User: The target is a Bacillota protein annotated as Mucin-2 (MUC-2), possibly a single domain of it, and the binder is a 92-residue minibinder.

Target sequence: MLPIHLILSGPQEAPYPNGGDEAYWMGQVAGALAAHLHAGGLSLAWGLPQGADGFTLALSSQASPPQREGRQKGPALLWRPGDALGRRAAEAIAFQLAQVYPQPELITLEEAPLESLPGPGVAVYLLYRDNPQDEAWLARSAGAAGKALAQGLGSLDG

Starting binder: MFDYEPQKILSSFIKKDATEEEIKEKVLEVAEDYFEKNEGIKDVKIYDFYILKESTKPGSSKKGKLVFVFIEGKKDGESVDRAAFVYLEIEN

Modelled complex:
Amino acid sequence: MLPIHLILSGPQEAPYPNGGDEAYWMGQVAGALAAHLHAGGLSLAWGLPQGADGFTLALSSQASPPQREGRQKGPALLWRPGDALGRRAAEAIAFQLAQVYPQPELITLEEAPLESLPGPGVAVYLLYRDNPQDEAWLARSAGAAGKALAQGLGSLDG
Amino acid sequence: MFDYEPQKILSSFIKKDATEEEIKEKVLEVAEDYFEKNEGIKDVKIYDFYILKESTKPGSSKKGKLVFVFIEGKKDGESVDRAAFVYLEIEN
Repeated sequence: MLPIHLILSGPQEAPYPNGGDEAYWMGQVAGALAAHLHAGGLSLAWGLPQGADGFTLALSSQASPPQREGRQKGPALLWRPGDALGRRAAEAIAFQLAQVYPQPELITLEEAPLESLPGPGVAVYLLYRDNPQDEAWLARSAGAAGKALAQGLGSLDG
Repeated sequence: MFDYEPQKILSSFIKKDATEEEIKEKVLEVAEDYFEKNEGIKDVKIYDFYILKESTKPGSSKKGKLVFVFIEGKKDGESVDRAAFVYLEIEN
């Protein structure tokens, strides 16, 4: 298995409506992810890999455009066209998130350029931070979300 | 496999210009007290930790350092491992 790298790719100072910022909430998810990878015998490197020598998970929230503020919700998993490992990670993570997200049918999977990733990887938009139900879900479930990310990554071949 | 359950974030304070050693010492103090009182774990040692980017927790206007930590200790003569979060609010 390639070494797993994590980046927190969202706007780290962006506030959440009910308190805290992107750095705070995604930091909790990241810590839970690290703990569960460690429990499964895997280590997490922080920051982008050098070249294509590692697999990157980019973790972020997202926000609706102003005209649709509060109206979108649900995790989104993105991978680059042609990135078979990224696609497998996205599908595995989506399966695990479906166990802990209240409306699993809203979890989306799609291809995206992901130009900032140096090699194989997945972008995880864990929630819409401007949606009240998503924010409430994260507040009670950051640990479970991190576990789901770890379980998805750990299910890639050994 | 470790049994990792969602944990309440342990809280304390740290001075603005604290060194990494001072942060680690404060984290150990907080984690040791918590795990001894709540789980009966003694001889707590940190074997790894991550100081995450400065952040603002709900209900605060001040920045803090969210620290993720792996600890080991002894419970009833057996070695145990745990993970915890410690949020250190920065004091000026």

What site does the binder cover?

Reply: Mainly a target helix running from A23 to A39, where small residues such as G27, G31 and A35 lie between the rings of Y24 and H38. The target's loop around D21 and its W46 border this surface. All structures and binding effects described here are computed, not measured. Each mutant is compared with the baseline, the best design so far.

User: What does P58I do to the binder?

Reply: P58 sits in a binder loop, against the target's G19, G20, Y24 and W25. Isoleucine brings a large predicted loss, so the start remains the baseline. The mutant cannot be placed reliably on the target. Proline's compact, rigid ring may shape the loop to fit this corner.

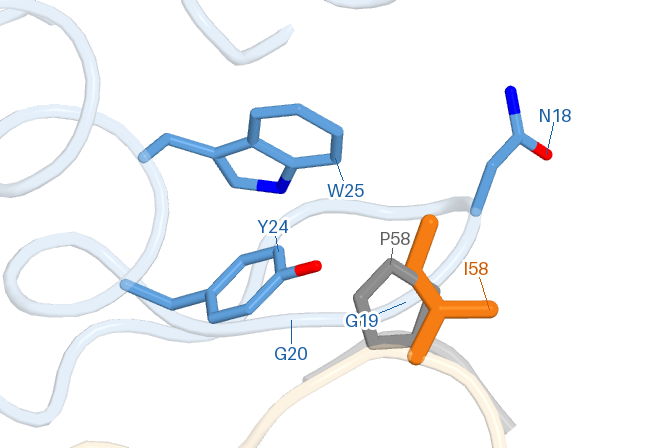
P58I near target N18, G19, G20, Y24 and W25, with the old side chain gray, the new one orange and target residues blue. Each close-up shows one of several predicted models, with close polar atoms joined by dashes; only those that persist from model to model count as bonds in the text.

User: And F85H?

Reply: F85, on the binder's fifth strand, rests on target Q28 and G31. The mutant comes out ahead in the prediction and becomes the baseline. Histidine keeps both contacts and adds a hydrogen bond to the backbone of target G27. A smaller, polar ring plausibly suits a spot where glycines leave the helix backbone exposed.

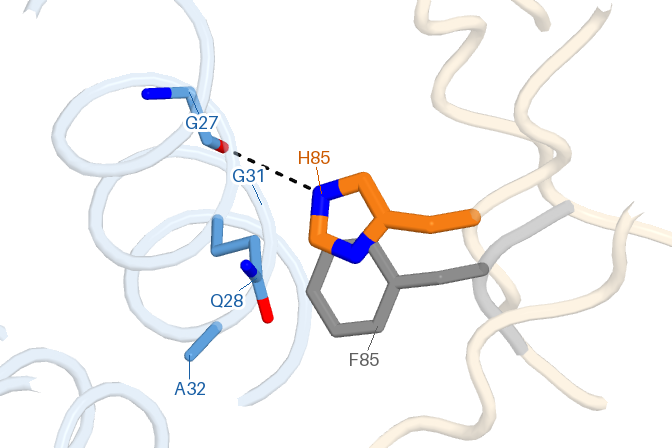
F85H beside target G27, Q28, G31 and A32.

User: What about Y50F/P58M?

Reply: Y50, on the binder's third strand, touches target W46, while P58 fills the corner by target Y24 and W25. The pair is predicted to bind far more weakly and is dropped. No dependable pose emerges. Given P58I, losing proline is the likelier cause, but the effect of Y50F cannot be separated.

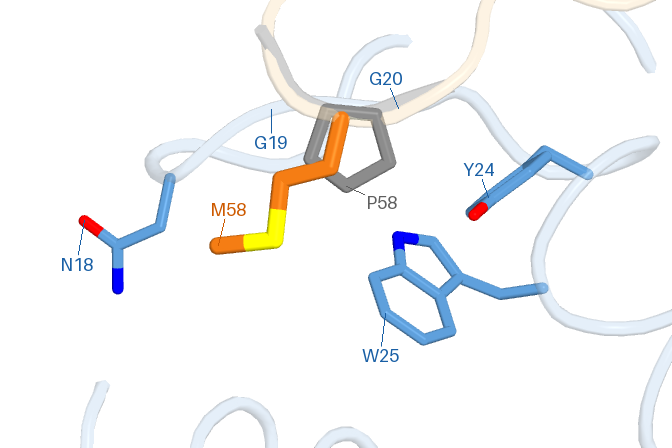
P58M with target N18, G19, G20, Y24 and W25.

User: How does F70A fare?

Reply: F70, on the binder's fourth strand, covers target A35 and H38. The change is a predicted loss, so phenylalanine stays. Alanine makes no lasting contact, probably because a lone methyl group cannot reach the helix.

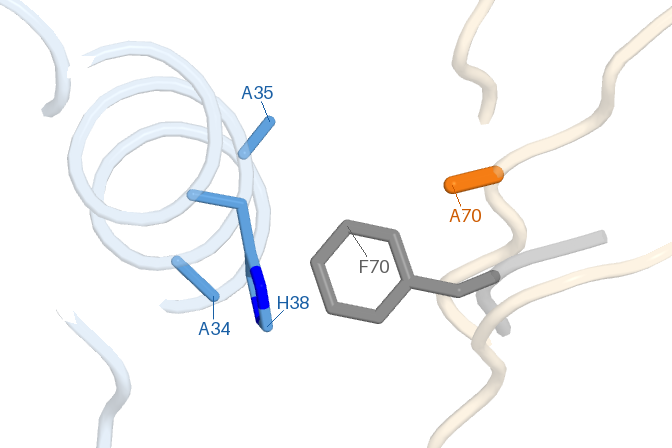
F70A opposite target A34, A35 and H38.

User: What happens with F68L/Y87L?

Reply: The binder's F68, on strand four, lies over target G31, A34 and A35, and its Y87, on strand five, meets target Y24. This mutant falls far behind in the prediction and is discarded. L68 touches target G31 and W46, while L87 has no steady partner. Binder F70 picks up target A34, but the salt bridge from binder K63 to target D21 disappears. Broad rings may cover this shallow surface better than leucines, though neither change can be blamed alone.

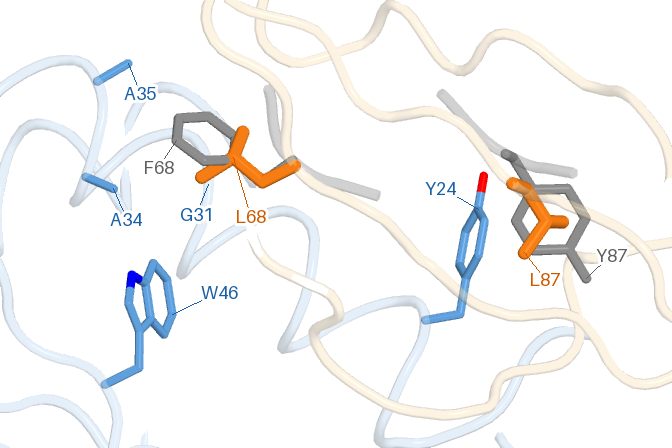
F68L/Y87L with target Y24, G31, A34, A35 and W46.

User: And F70Q?

Reply: This replaces the binder ring on target A35 and H38 with a polar amide. Weaker binding is predicted, and the baseline stands. Glutamine reaches only H38. Taken with alanine, it suggests that the position prefers a sizeable hydrophobic side chain.

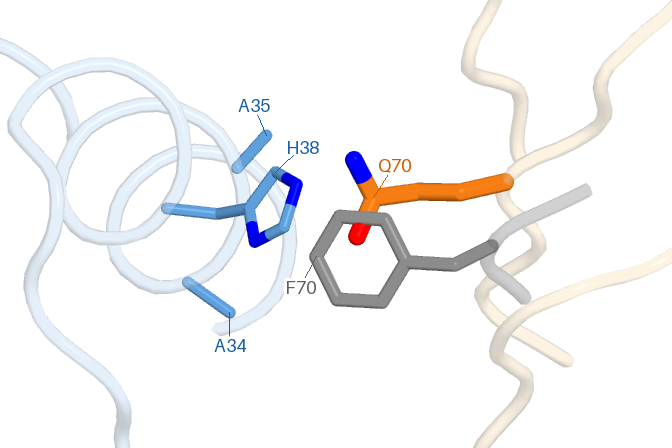
F70Q facing target A34, A35 and H38.

User: What does K57H do?

Reply: K57, in the binder loop next to P58, leans on target Y24. Histidine comes out behind in the prediction and is not kept. It still touches Y24, so the contacts do not explain the loss. Lysine's flexible chain may lie along the ring more easily.

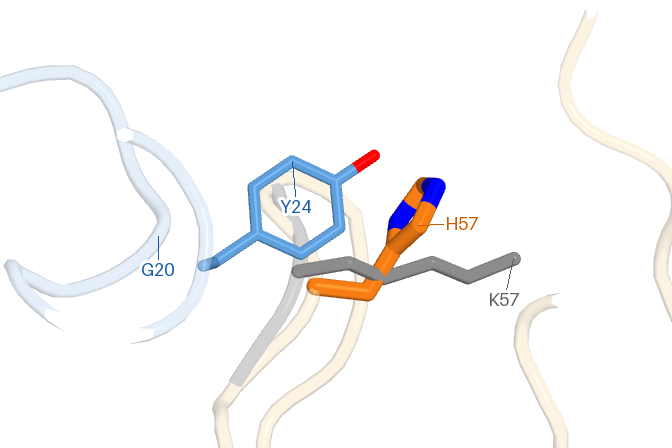
K57H near target G20 and Y24.

User: How about Y4F?

Reply: In the baseline, the binder's loop residue Y4 touches target A35, H36 and A39. The prediction is essentially unchanged, so the baseline keeps tyrosine. F4 sits on target A32 and A35, and binder F2 gains target H38. The hydroxyl appears dispensable.

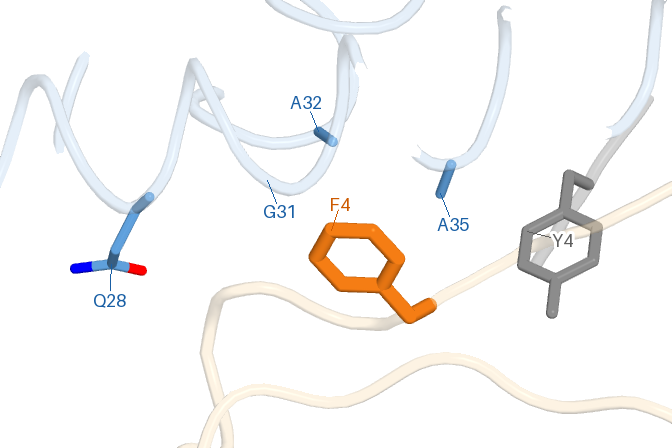
Y4F, with the old binder laid onto the new pose, near target Q28, G31, A32 and A35.

User: And Y50L?

Reply: The binder's Y50 lies against target W46. With leucine, the design is predicted to bind more weakly, and the change is set aside. The W46 contact survives, so its quality may be what matters: a branched side chain cannot meet tryptophan as a flat ring does.

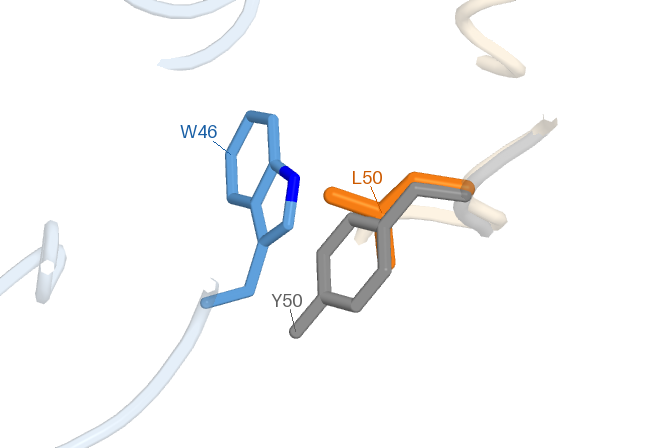
Y50L next to target W46.

User: What comes of Y47A/A83Y?

Reply: Binder Y47, on strand three, touches and hydrogen-bonds to target H38, while binder A83, on strand five, only grazes target A35. The mutant comes out about level in the prediction and is not adopted. A47 loses hold of the target, and Y83 settles onto A35. A gain might offset a loss, or both changes might matter little.

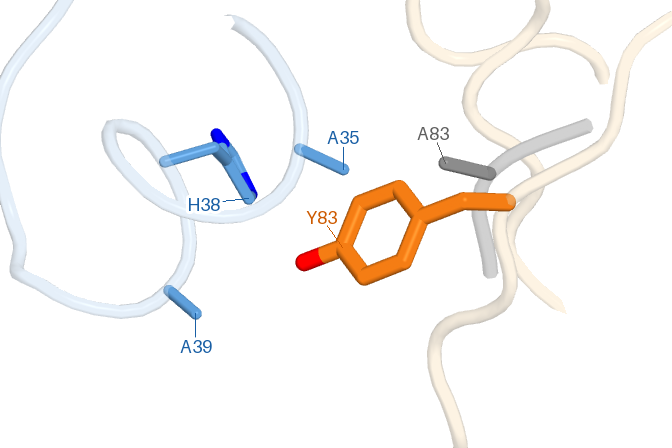
A83Y with target A35, H38 and A39.

User: What about P58D?

Reply: The binder's proline nestles among target G19, G20, Y24 and W25. Aspartate causes a large predicted loss and is rejected. As with isoleucine and methionine, no trustworthy pose results. Since both nonpolar and charged replacements fare badly, proline's shape and backbone restraint are probably what count.

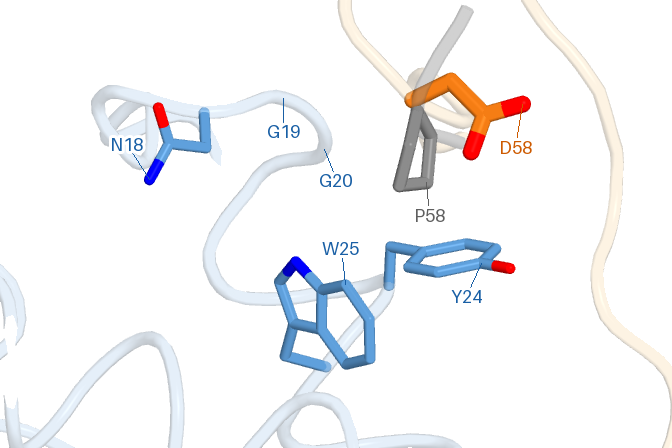
P58D beside target N18, G19, G20, Y24 and W25.

User: How does Y47F compare?

Reply: Binder Y47 meets target H38 through both packing and a hydrogen bond. Predicted binding stays about the same, leaving the baseline as it is. F47 keeps the packing without the bond, and binder F2 also reaches H38. That hydrogen bond seems to contribute little.

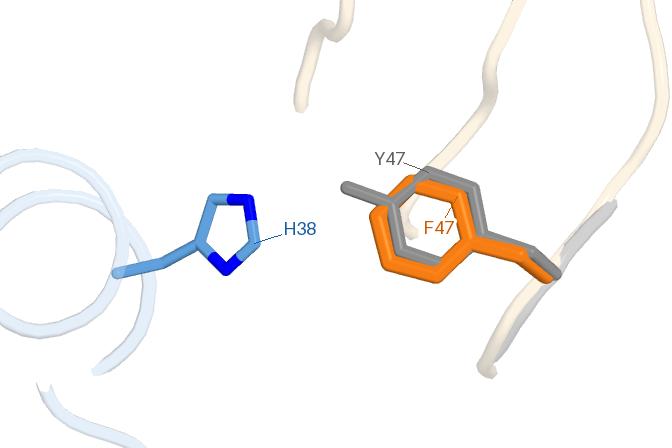
Y47F alongside target H38.

User: And K63E?

Reply: K63, in a binder loop, forms a salt bridge with target D21. The mutant is predicted to bind far more weakly, so lysine is retained. Glutamate finds no stable contact. Reversing the charge removes the bridge and probably adds repulsion from the aspartate.

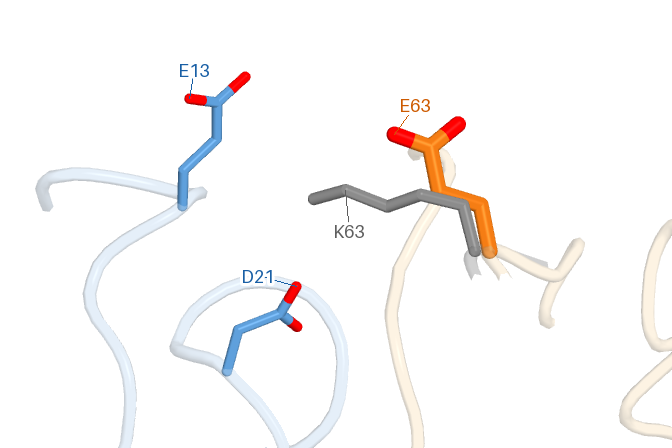
K63E near target E13 and D21.

User: What does Y50H do?

Reply: It again replaces the binder tyrosine that rests on target W46. The result is a predicted gain, and the baseline now carries Y50H/F85H. Histidine touches the same tryptophan, so the contacts alone give no explanation. Considering leucine's loss, a flat ring may be preferred here, with a smaller one fitting better.

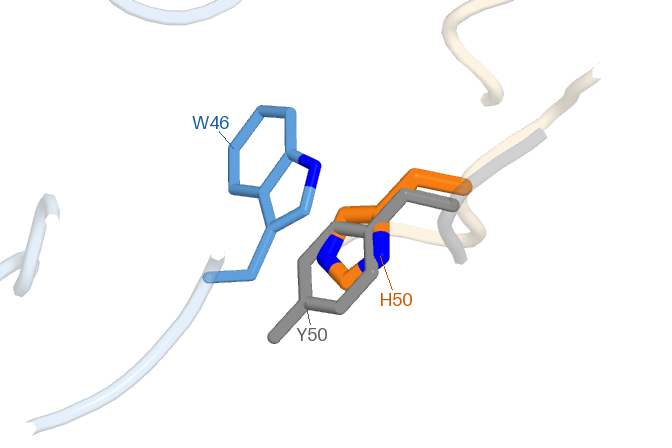
Y50H against target W46.

User: What about Y4F/F70I?

Reply: In this baseline, binder Y4 touches target A35 and A39, and binder F70 touches target A35 and H38. The pair is predicted to bind more tightly and becomes the baseline. F4 lies on target A32 and A35, and I70 on H38. Binder P6 gains target G143 and binder L66 gains target Q28, while the hydrogen bonds from binder Y47 and H85 are lost.

Isoleucine may supply the hydrophobic bulk that alanine and glutamine lack while letting the binder settle differently. Y4F alone is neutral on an earlier baseline, but F70I has no mutant of its own, so the credit belongs to the pair.

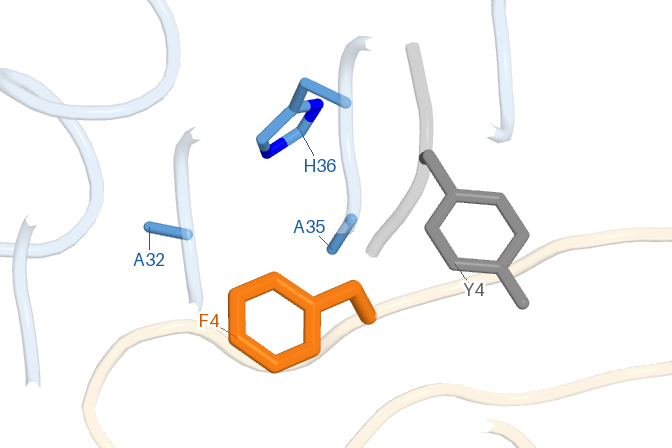
Y4F, with the old binder laid onto the new pose, beside target A32, A35 and H36.

User: And L52Y?

Reply: L52, in a binder loop, contacts target G27 and W46. The prediction shows no real difference, and leucine stays. Tyrosine keeps those partners, adds target L8 and A30, and hydrogen-bonds to the backbone of target G27 and G31. Elsewhere, binder F4, L66 and F68 gain target A39, Y24 and W46 respectively, while binder F2, F4 and P6 lose target A35, A32 and G143. The added contacts may simply be traded against the lost ones.

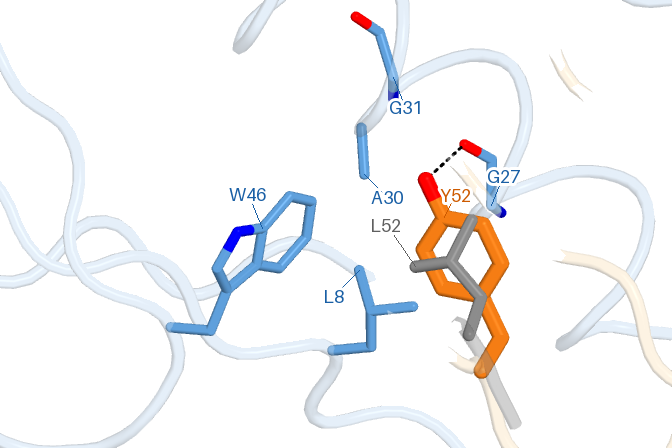
L52Y among target L8, G27, A30, G31 and W46.

User: Which design is best overall?

Reply: The one carrying Y4F/Y50H/F70I/F85H. It comes out far ahead of the start in the prediction, with a confidently modelled interface.

Final binder: MFDFEPQKILSSFIKKDATEEEIKEKVLEVAEDYFEKNEGIKDVKIYDFHILKESTKPGSSKKGKLVFVIIEGKKDGESVDRAAHVYLEIEN

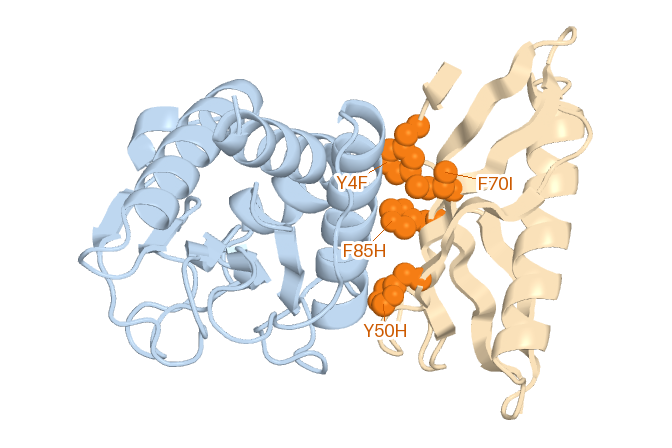
The whole final complex, with the target pale blue, the binder pale orange and the side chains of Y4F/Y50H/F70I/F85H as orange spheres.

User: So what does this target want from a binder?

Reply: Around the target's D21 and Y24, the predictions favor a binder loop with proline at 58, a positive charge at 63 and lysine over histidine at 57. Along the target helix, they favor keeping the binder's aromatic F68 and Y87, which are tested only together, and placing histidine at 85, although its hydrogen bond does not persist. Against target W46, they favor a ring at binder position 50, with histidine ahead of tyrosine.

Near target A35 and H38, binder position 70 does best with a substantial hydrophobic side chain, especially isoleucine paired with F4. Binder positions 4, 47 and 52 are more tolerant, and an extra contact or hydrogen bond there need not improve predicted binding.

The changes to avoid in the binder are replacing P58, putting a negative charge at 63, swapping both F68 and Y87 for leucine, using leucine at 50, and making 70 tiny or polar.